# Antibody variants against a staphylococcal YpoC-like protein

Our target was a YpoC-like domain-containing protein from Staphylococcus, possibly just one domain of it: MPYVQKRKLKSKEAHALLDQYWSAIEQFFKQCNHIEEKALSNLSEDTLDTLPVVPMNFKERYDYILQRKYHFMGFKQMQTMKNELIKMNAAYLIRTKHQQKRS

Here is the starting antibody Fv, numbered sequentially along each chain: VH: QVQLQQSGPRLVRPSQTLSLTCAISGDSISSTSAAWSWIRQSPSRGLEWLGRTAYMDTFFNYYAVSVKSRITVNPDTSRNQFTLQLNSVTPEDTALYYCAREALYGGRPTEIDYWGQGTLVTVSS VL: QSALTQPASVSGSPGQSITISCTGTSSNVRIIEYVSWYQQHPDKAPKVLLYDVSKRASGVSSRFSGSKSGNTASLTISGLQAEDQADYHCSSYDRSSRWVFGGGTKLTVL

A model of the two together, with the target as the first chain:
């Protein structure tokens, strides 16, 4: 059987879609955490410690994505991080509602 | 059932590298539901988390600030194991070392649910 | 210093209930959100009892329960038994991707 290589996303149209996809993920992160920082690469580890919705190993994974933004492995990491953010934010919102109501 | 089996030398001289291995059975080091970590225990500092490796489409590592400049945690998928390497040790690195599994749920660790048997490592001339 | 403070020791008699506290220091209000508890008998590895404050790990007796109030999480052991004599550690996952541990509490069963 022929070896199936991971596709590199090289077309100008694919790059534009990947840029839009990643930008939406970054905006969602900012919304989950109520922050205004325009470049998430500027967030320090100390600042990340204060935020309620931060995926595990966020800084290292963020840098990994930026270096591979138009590579299949970078896209795969974007999808993984997006799915984690959705689950973490939903869990966070449920937990904070229960704490407020129980007291 | 997940089991973690540790191996490695128990005596290390100052300035040398402490190296320990943790073999995993009953789970995969590439599990997306787990992260794999080292923790040590001493009378003066109690339990101290040192660092982890975790598979999220590739392996990512993260280390405690106190050891960040000296530590490496290396996954080995072919042997289903991971190692601790702690460089430039001093007598203050004398401790009981555990490997452990961190259970992941909702994008974060929730608990440390499986621990190795522990290896007492003495750093002494 | 540990960001989690536990009493050094507690004691109780068989059949009683006891509570072990775990208090977060003031600078990180979220440190108590994800508390887990571990039991450690002499010469043994820690074993998880509770996670996410109050959820019991698989196979853990309902005699072990957890709660929190303000910046303090609590482990309660009801119907105290001799085999409950051990060290108890609280731990919290912080969003910088690390675990922090309390100093531990030695429980003596009289």
């Amino acid at each position: 059987m022929p070896y199936v290589q991971k596709r590199k996303l090289k077309s100008k149209e694919a790059h534009a879609l990947l840029d839009q996809y990643w930008s939406a993920i970054e905006q969602f992160f900012k919304q989950c955490n109520h922050i205004e920082e325009k470049a998430l690469s500027n967030l320090s580890e100390d600042t990340l410690d204060t935020l309620p919705v931060v995926p595990m190993n966020f800084k290292e994974r963020y840098d990994y994505i930026l270096q591979r933004k138009y590579h299949f492995m970078g896209f795969k990491q974007m999808q993984t991080m997006k799915n984690e953010l959705i689950k973490m934010n939903a869990a966070y919102l449920i937990r904070t509602k229960h704490q407020q109501k129980r007291s | 059932q997940v089991q973690l089996q540790q191996s490695g030398p128990r005596l290390v001289r100052p300035s040398q590298t402490l190296s320990l291995t943790c073999a995993i059975s009953g789970d995969s080091i590439s599990s997306t539901s787990a992260a794999w970590s080292w923790i040590r225990q001493s009378p003066s500092r109690g339990l101290e988390w040192l660092g982890r490796t975790a598979y999220m489409d590739t392996f990512f590592n993260y280390y405690a600030v106190s050891v960040k400049s000296r530590i490496t945690v290396n996954p080995d998928t072919s042997r289903n194991q991971f190692t601790l390497q702690l460089n430039s040790v001093t007598p203050e690195d004398t401790a009981l070392y555990y490997c452990a599994r961190e259970a992941l749920y909702g994008g974060r660790p929730t608990e440390i649910d499986y621990w190795g048997q522990g290896t007492l490592v003495t750093v002494s001339s | 210093q540990s960001a989690l403070t536990q009493p050094a020791s507690v004691s109780g008699s068989p059949g009683q209930s006891i509570t072990i506290s775990c208090t977060g220091t003031s600078s990180n209000v979220r440190i108590i959100e994800y508390v887990s508890w571990y039991q450690q008998h002499p010469d043994k590895a820690p074993k998880v009892l509770l996670y996410d404050v109050s959820k019991r790990a698989s196979g853990v007796s309902s005699r072990f329960s957890g709660s929190k109030s303000g910046n303090t999480a609590s482990l309660t052991i009801s119907g105290l038994q001799a085999e409950d004599q051990a060290d108890y550690h609280c731990s919290s996952y912080d969003r910088s991707s690390r675990w922090v541990f309390g100093g531990g509490t030695k429980l003596t069963v009289l």

Every structure and binding effect here was computed, so take them as plausible estimates rather than measurements.

## CDR-H2 and the light-chain loops

Let's begin with heavy R52S, which was predicted to destabilize the complex relative to the parent, meaning the best design so far. Heavy Arg52, in CDR-H2, had rested against target Met56. The serine variant could not be placed reliably, but so short a side chain probably left that methionine less covered.

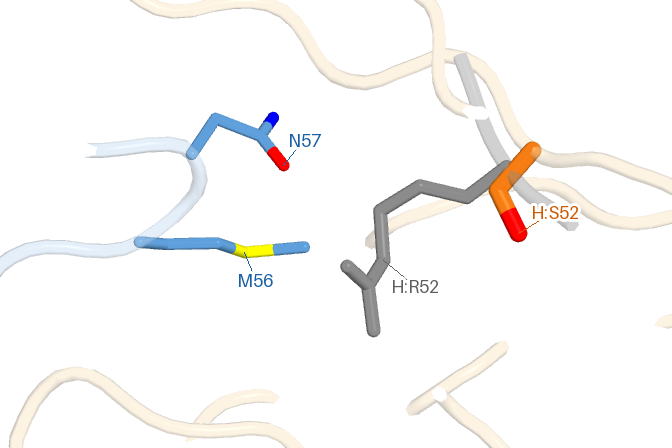
Heavy R52S beside target Met56 and Asn57, with the old side chain in gray, the new in orange and the target in blue. Dashes in these pictures mark polar contacts in a single prediction; only those that persist from model to model count as bonds in the text.

In the same loop, heavy F60S also scored below the parent. The phenylalanine had touched target Asn57, Glu60, Arg61, Tyr64 and Gln77, and its backbone had hydrogen-bonded to that asparagine. The new geometry was uncertain, though serine could hardly have filled the ring's space.

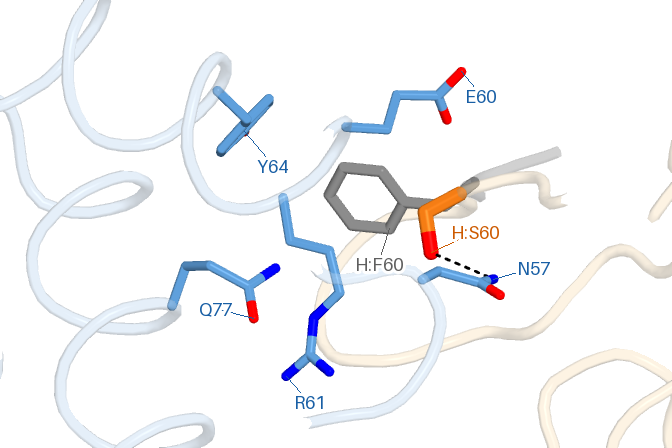
Heavy F60S with target Asn57, Glu60, Arg61, Tyr64 and Gln77.

Over in CDR-L1, light E33R weakened predicted binding. The glutamate had only grazed target Tyr92, Arg95 and Gln99. No dependable structure emerged, but putting a positive charge near target Arg95 may have turned attraction into repulsion.

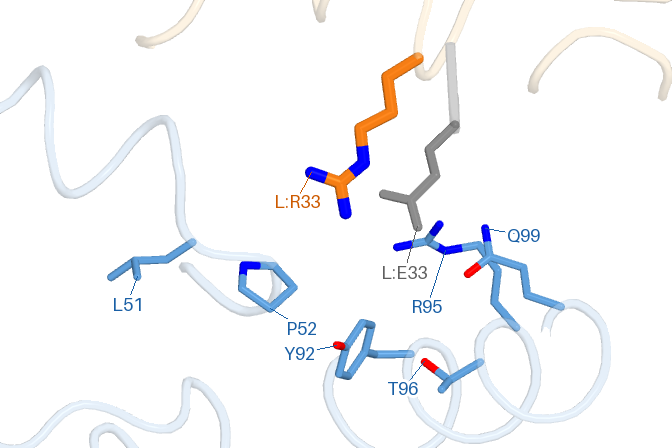
Light E33R near target Tyr92, Arg95 and Gln99.

Heavy D57E, back in CDR-H2, left the modelled interaction about the same. Either acid lay against target Lys76 and hydrogen-bonded to target Thr80. Elsewhere, heavy Arg108 no longer sat close to target Arg95, with no evident benefit. The parent stayed.

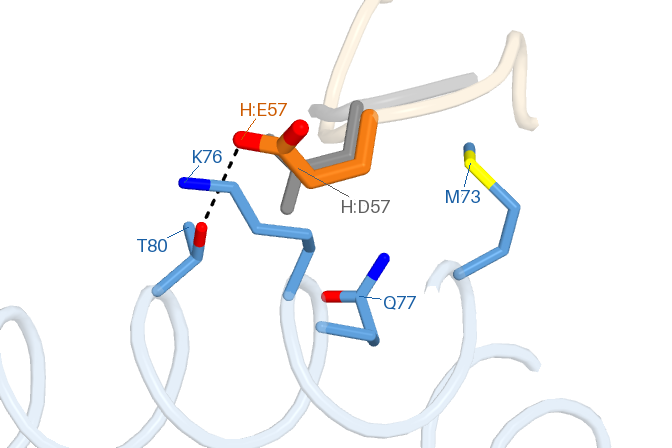
Heavy D57E with target Lys76 and Thr80.

Light R95Y, in CDR-L3, scored about level with the parent and was not kept. The arginine had lain along target Asp49, Leu51 and Pro52, hydrogen-bonding to the leucine's backbone. Tyrosine lost that bond, but kept the packing and extended it to target Thr50, perhaps an even trade.

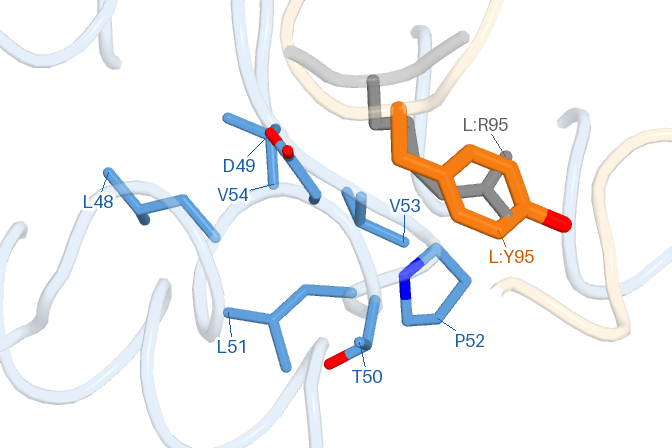
Light R95Y alongside target Asp49, Thr50, Leu51 and Pro52.

## CDR-H3 and CDR-H2 around target Met56

For heavy G107N, in CDR-H3, the predicted effect was roughly neutral. Glycine's main-chain hydrogen bond with target Met56 gave way to asparagine packing against target Glu84. New hydrogen bonds elsewhere may have compensated: heavy Asp57 to target Gln77, the heavy Asn61 backbone to target Glu60, and light Arg30 to the target Thr50 backbone. Glycine was retained.

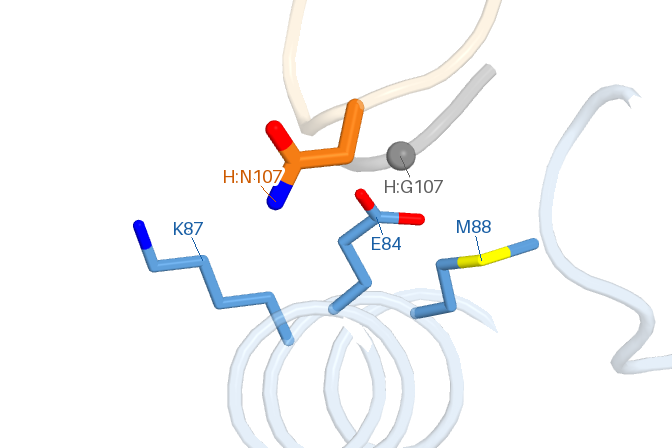
Heavy G107N with target Glu84, Lys87 and Met88.

Next door, heavy R108L made little difference to predicted binding. Arginine had been near the similarly charged target Arg95, whereas leucine merely brushed target Met88 and Arg95. Apparently that repulsion had cost little, and the parent stood.

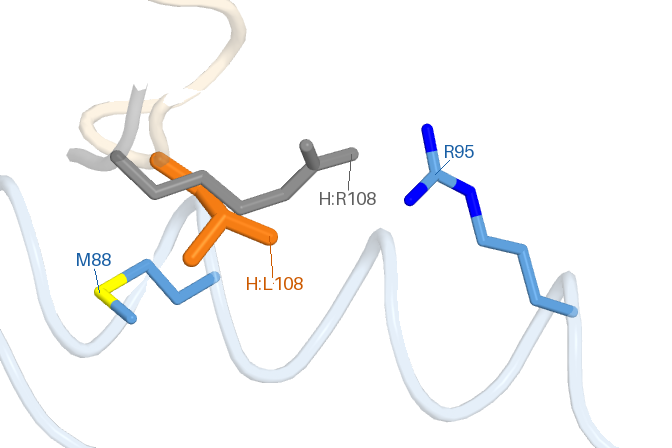
Heavy R108L near target Met88 and Arg95.

Heavy T58F, in CDR-H2, scored far below the parent. The threonine had sat against target Tyr64. You might imagine the rings stacking, but the variant had no trustworthy binding pose, and phenylalanine may simply have been too bulky.

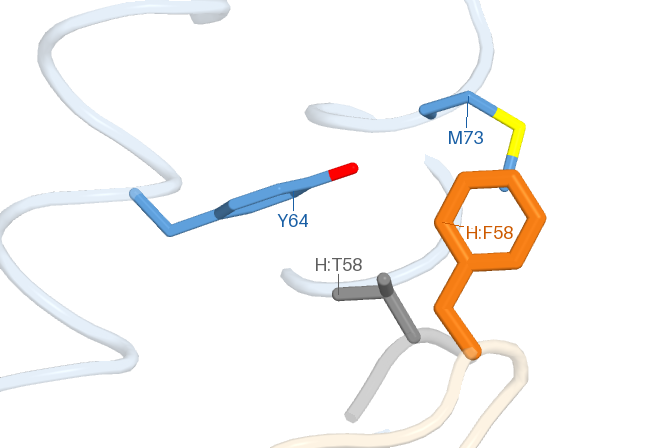
Heavy T58F beside target Tyr64 and Met73.

With heavy M56D, the modelled interaction got much weaker. This CDR-H2 methionine had nestled against target Met56, Asn57 and Arg61, with a backbone hydrogen bond to target Gln77. Aspartate's placement was unresolved. It plausibly sacrificed reach while bringing negative charge near target Glu84.

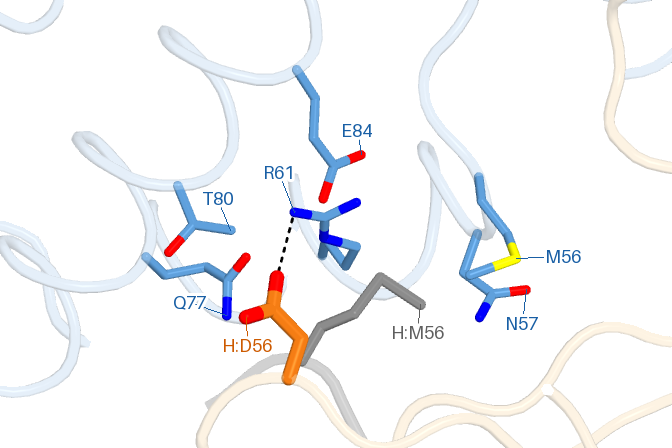
Heavy M56D among target Met56, Asn57, Arg61, Gln77 and Glu84.

What about heavy F60Y? Its predicted effect was strongly negative. Tyrosine added only a hydroxyl to the ring lodged among target Asn57, Glu60, Arg61, Tyr64 and Gln77, yet no convincing pose remained. Perhaps the hydroxyl found neither room nor a bonding partner.

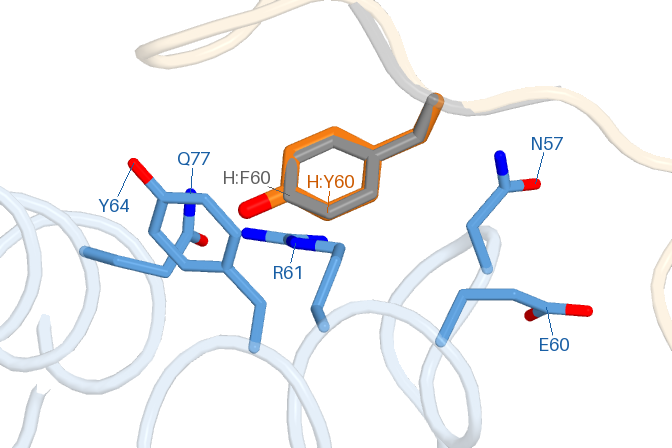
Heavy F60Y overlaid on the parent's pose, with target Asn57, Glu60, Arg61, Tyr64 and Gln77.

Heavy G106L, in CDR-H3, was predicted to stabilize the complex, and this variant became the parent. Glycine had skimmed target Glu84, Lys87 and Met88; leucine skimmed target Lys87, Met88 and Ala91, while light Ser96 lost its packing against target Asp49. Those contacts hardly explain the gain. Leucine may have covered a little of the helix or restrained its own loop.

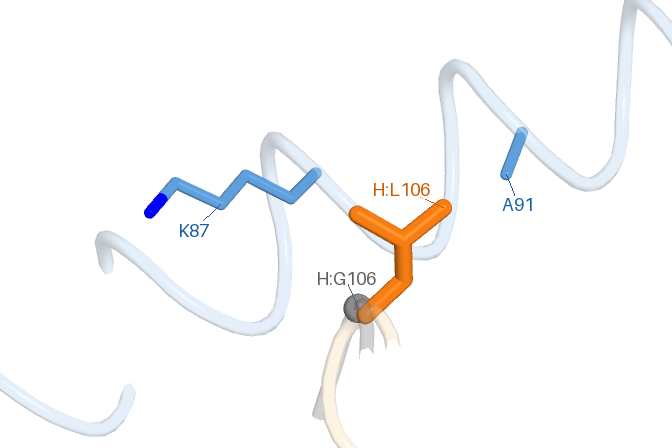
Heavy G106L with target Lys87 and Ala91.

On that background, heavy L104W made predicted binding far weaker. The leucine had been among the CDR-H3 residues touching target Met56. Tryptophan may have overcrowded that cluster, although there was no reliable structure to check.

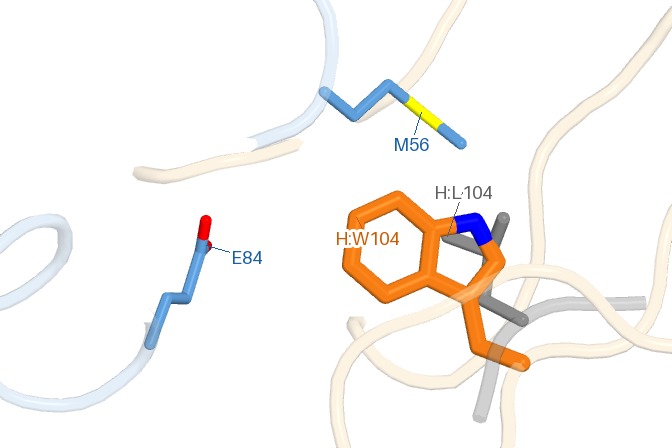
Heavy L104W near target Met56 and Glu84.

Heavy F60E was predicted to destabilize the complex severely. In the parent, the ring still contacted target Asn57, Glu60, Arg61, Tyr64 and Gln77. The variant's arrangement was unclear, but it presumably exchanged aromatic packing for an acid uncomfortably near target Glu60.

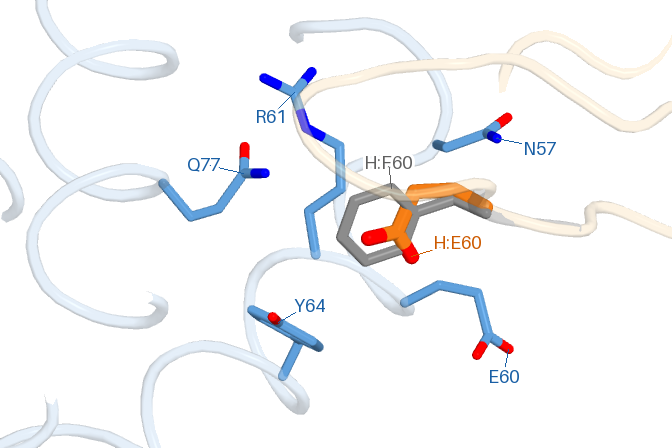
Heavy F60E superimposed on the parent's pose, with target Asn57, Glu60, Arg61, Tyr64 and Gln77.

## CDR-L1, CDR-L3 and CDR-H2

Light I32L scored above the parent and was carried forward alongside heavy Leu106. Neither isoleucine nor leucine at this CDR-L1 position touched the target consistently, so the contacts offered no explanation. An effect on loop shape is one possibility.

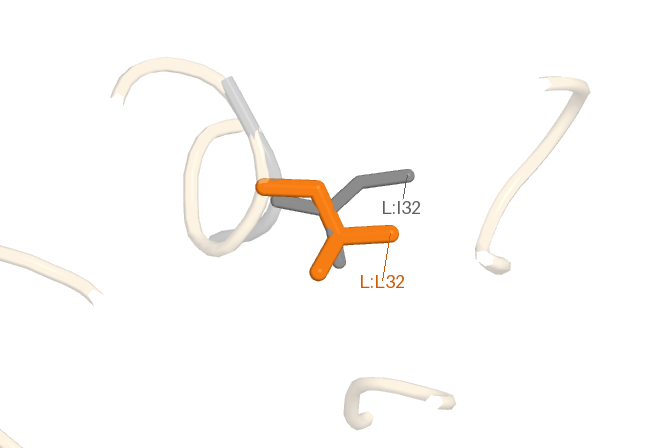
Light I32L, with no target residue near enough to draw.

Heavy F60N fell far below this new parent in predicted binding. Phenylalanine had been pressed against target Glu60, Arg61, Tyr64 and Gln77, and asparagine yielded no well-defined pose. Taken with serine, tyrosine and glutamate, this suggested a site suited to a nonpolar ring of closely matched size.

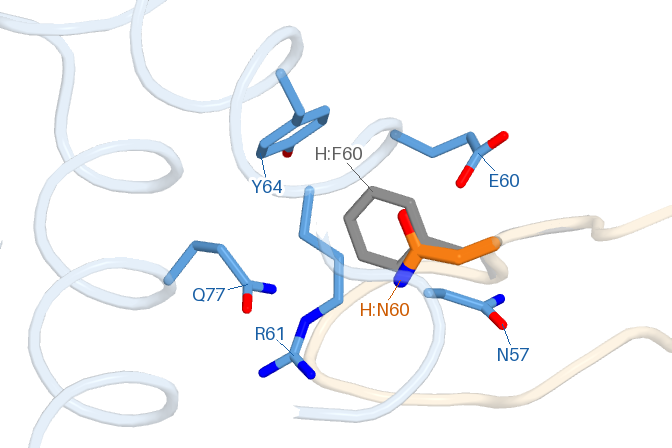
Heavy F60N laid over the parent's pose, with target Asn57, Glu60, Arg61, Tyr64 and Gln77.

With light D94L, in CDR-L3, the modelled interaction got much stronger, and the variant became the parent. The aspartate had pressed against target Asp49, acid against acid. Leucine kept the contact without the charge, which probably relieved a repulsion.

The surroundings shifted too. Light Arg95 gained packing against target Pro52 and a hydrogen bond to its backbone, and the heavy Phe60 backbone regained its bond to target Asn57. Meanwhile, light Glu33 and Tyr34 stopped packing against target Arg95, and the tyrosine lost its hydrogen bond there. So the benefit may not have been purely local.

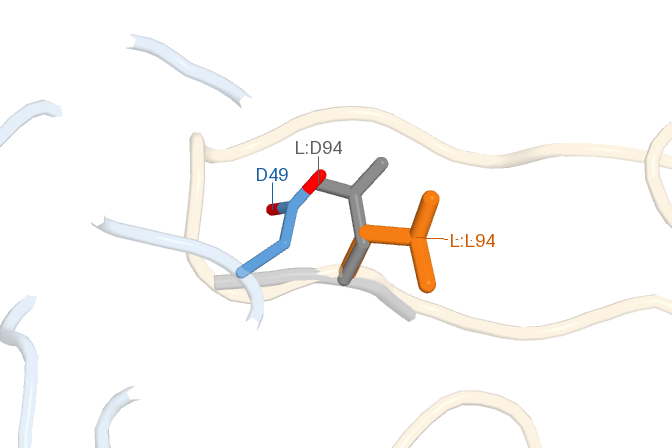
Light D94L beside target Asp49.

Heavy M56R left predicted binding essentially unchanged, so methionine stayed. Arginine preserved the packing on target Arg61 and the backbone bond to target Gln77, but lost contact with target Met56 and Asn57. It formed a salt bridge to target Glu84 while bringing like charge near target Arg61, and heavy Ala54 now touched target Met56. These changes may have cancelled out. Compare aspartate here: length, charge or both seemed to matter.

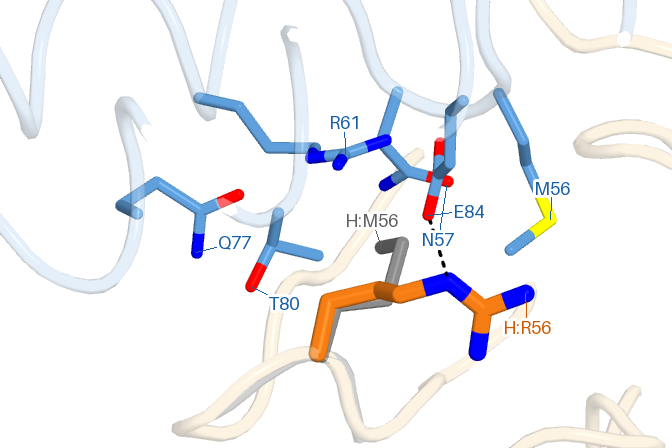
Heavy M56R among target Met56, Asn57, Arg61, Gln77 and Glu84.

Heavy D57E, tried on the current parent, again scored about even and was not adopted. Glutamate reproduced aspartate's contact with target Lys76 and hydrogen bond to target Thr80, suggesting room for either length. Light Arg95 lost its packing against target Leu51 at no apparent cost.

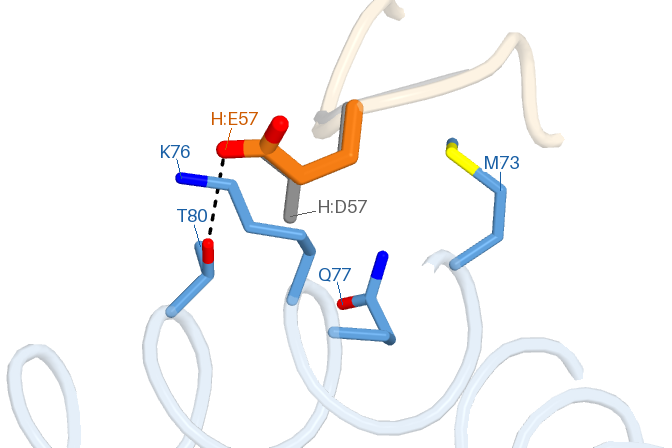
Heavy D57E with target Met73, Lys76, Gln77 and Thr80.

## The interface as a whole

The best design overall combined heavy G106L, light I32L and light D94L. It scored far above the start, and its interface was predicted with confidence.

Here is its sequence: VH: QVQLQQSGPRLVRPSQTLSLTCAISGDSISSTSAAWSWIRQSPSRGLEWLGRTAYMDTFFNYYAVSVKSRITVNPDTSRNQFTLQLNSVTPEDTALYYCAREALYLGRPTEIDYWGQGTLVTVSS VL: QSALTQPASVSGSPGQSITISCTGTSSNVRILEYVSWYQQHPDKAPKVLLYDVSKRASGVSSRFSGSKSGNTASLTISGLQAEDQADYHCSSYLRSSRWVFGGGTKLTVL

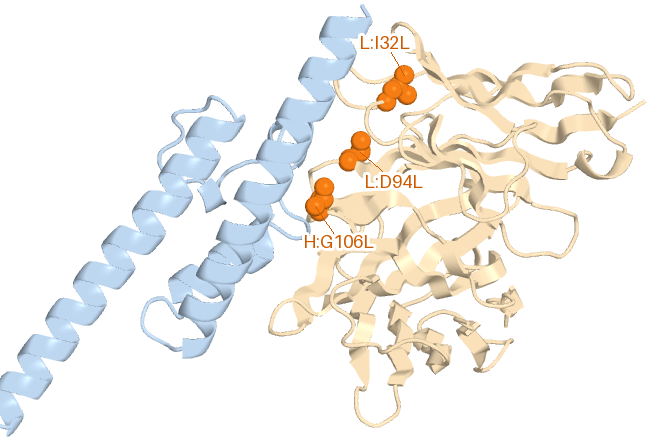
The whole final complex, with the target pale blue, the binder pale orange and side chains that differ from the start as orange spheres.

So what did the predictions favor? On the heavy chain, they favored a close fit around target Met56 and the neighboring helices. That meant phenylalanine at heavy 60, arginine over serine at heavy 52, compact threonine at heavy 58 and leucine at heavy 104. Heavy 56 accepted a long side chain, methionine or arginine, and heavy 57 took either acid. At heavy 106, leucine was preferred to glycine, and in the final model it rested against target Lys87.

On the light chain, they favored respecting the target's charges. The largest predicted gain came with uncharged leucine at light 94 beside target Asp49, which in the final model also hydrogen-bonded to light Ser96 and formed a salt bridge with light Arg98. Light 33 did better as glutamate, ultimately paired with target Arg95. Leucine was preferred at light 32 for reasons that remained unclear.

For your own designs, the predictions argue against replacing heavy Phe60, shortening heavy Arg52, putting aspartate at heavy 56, or forcing large rings into heavy 58 and 104. They also favor keeping positive charge off light 33 and negative charge off light 94.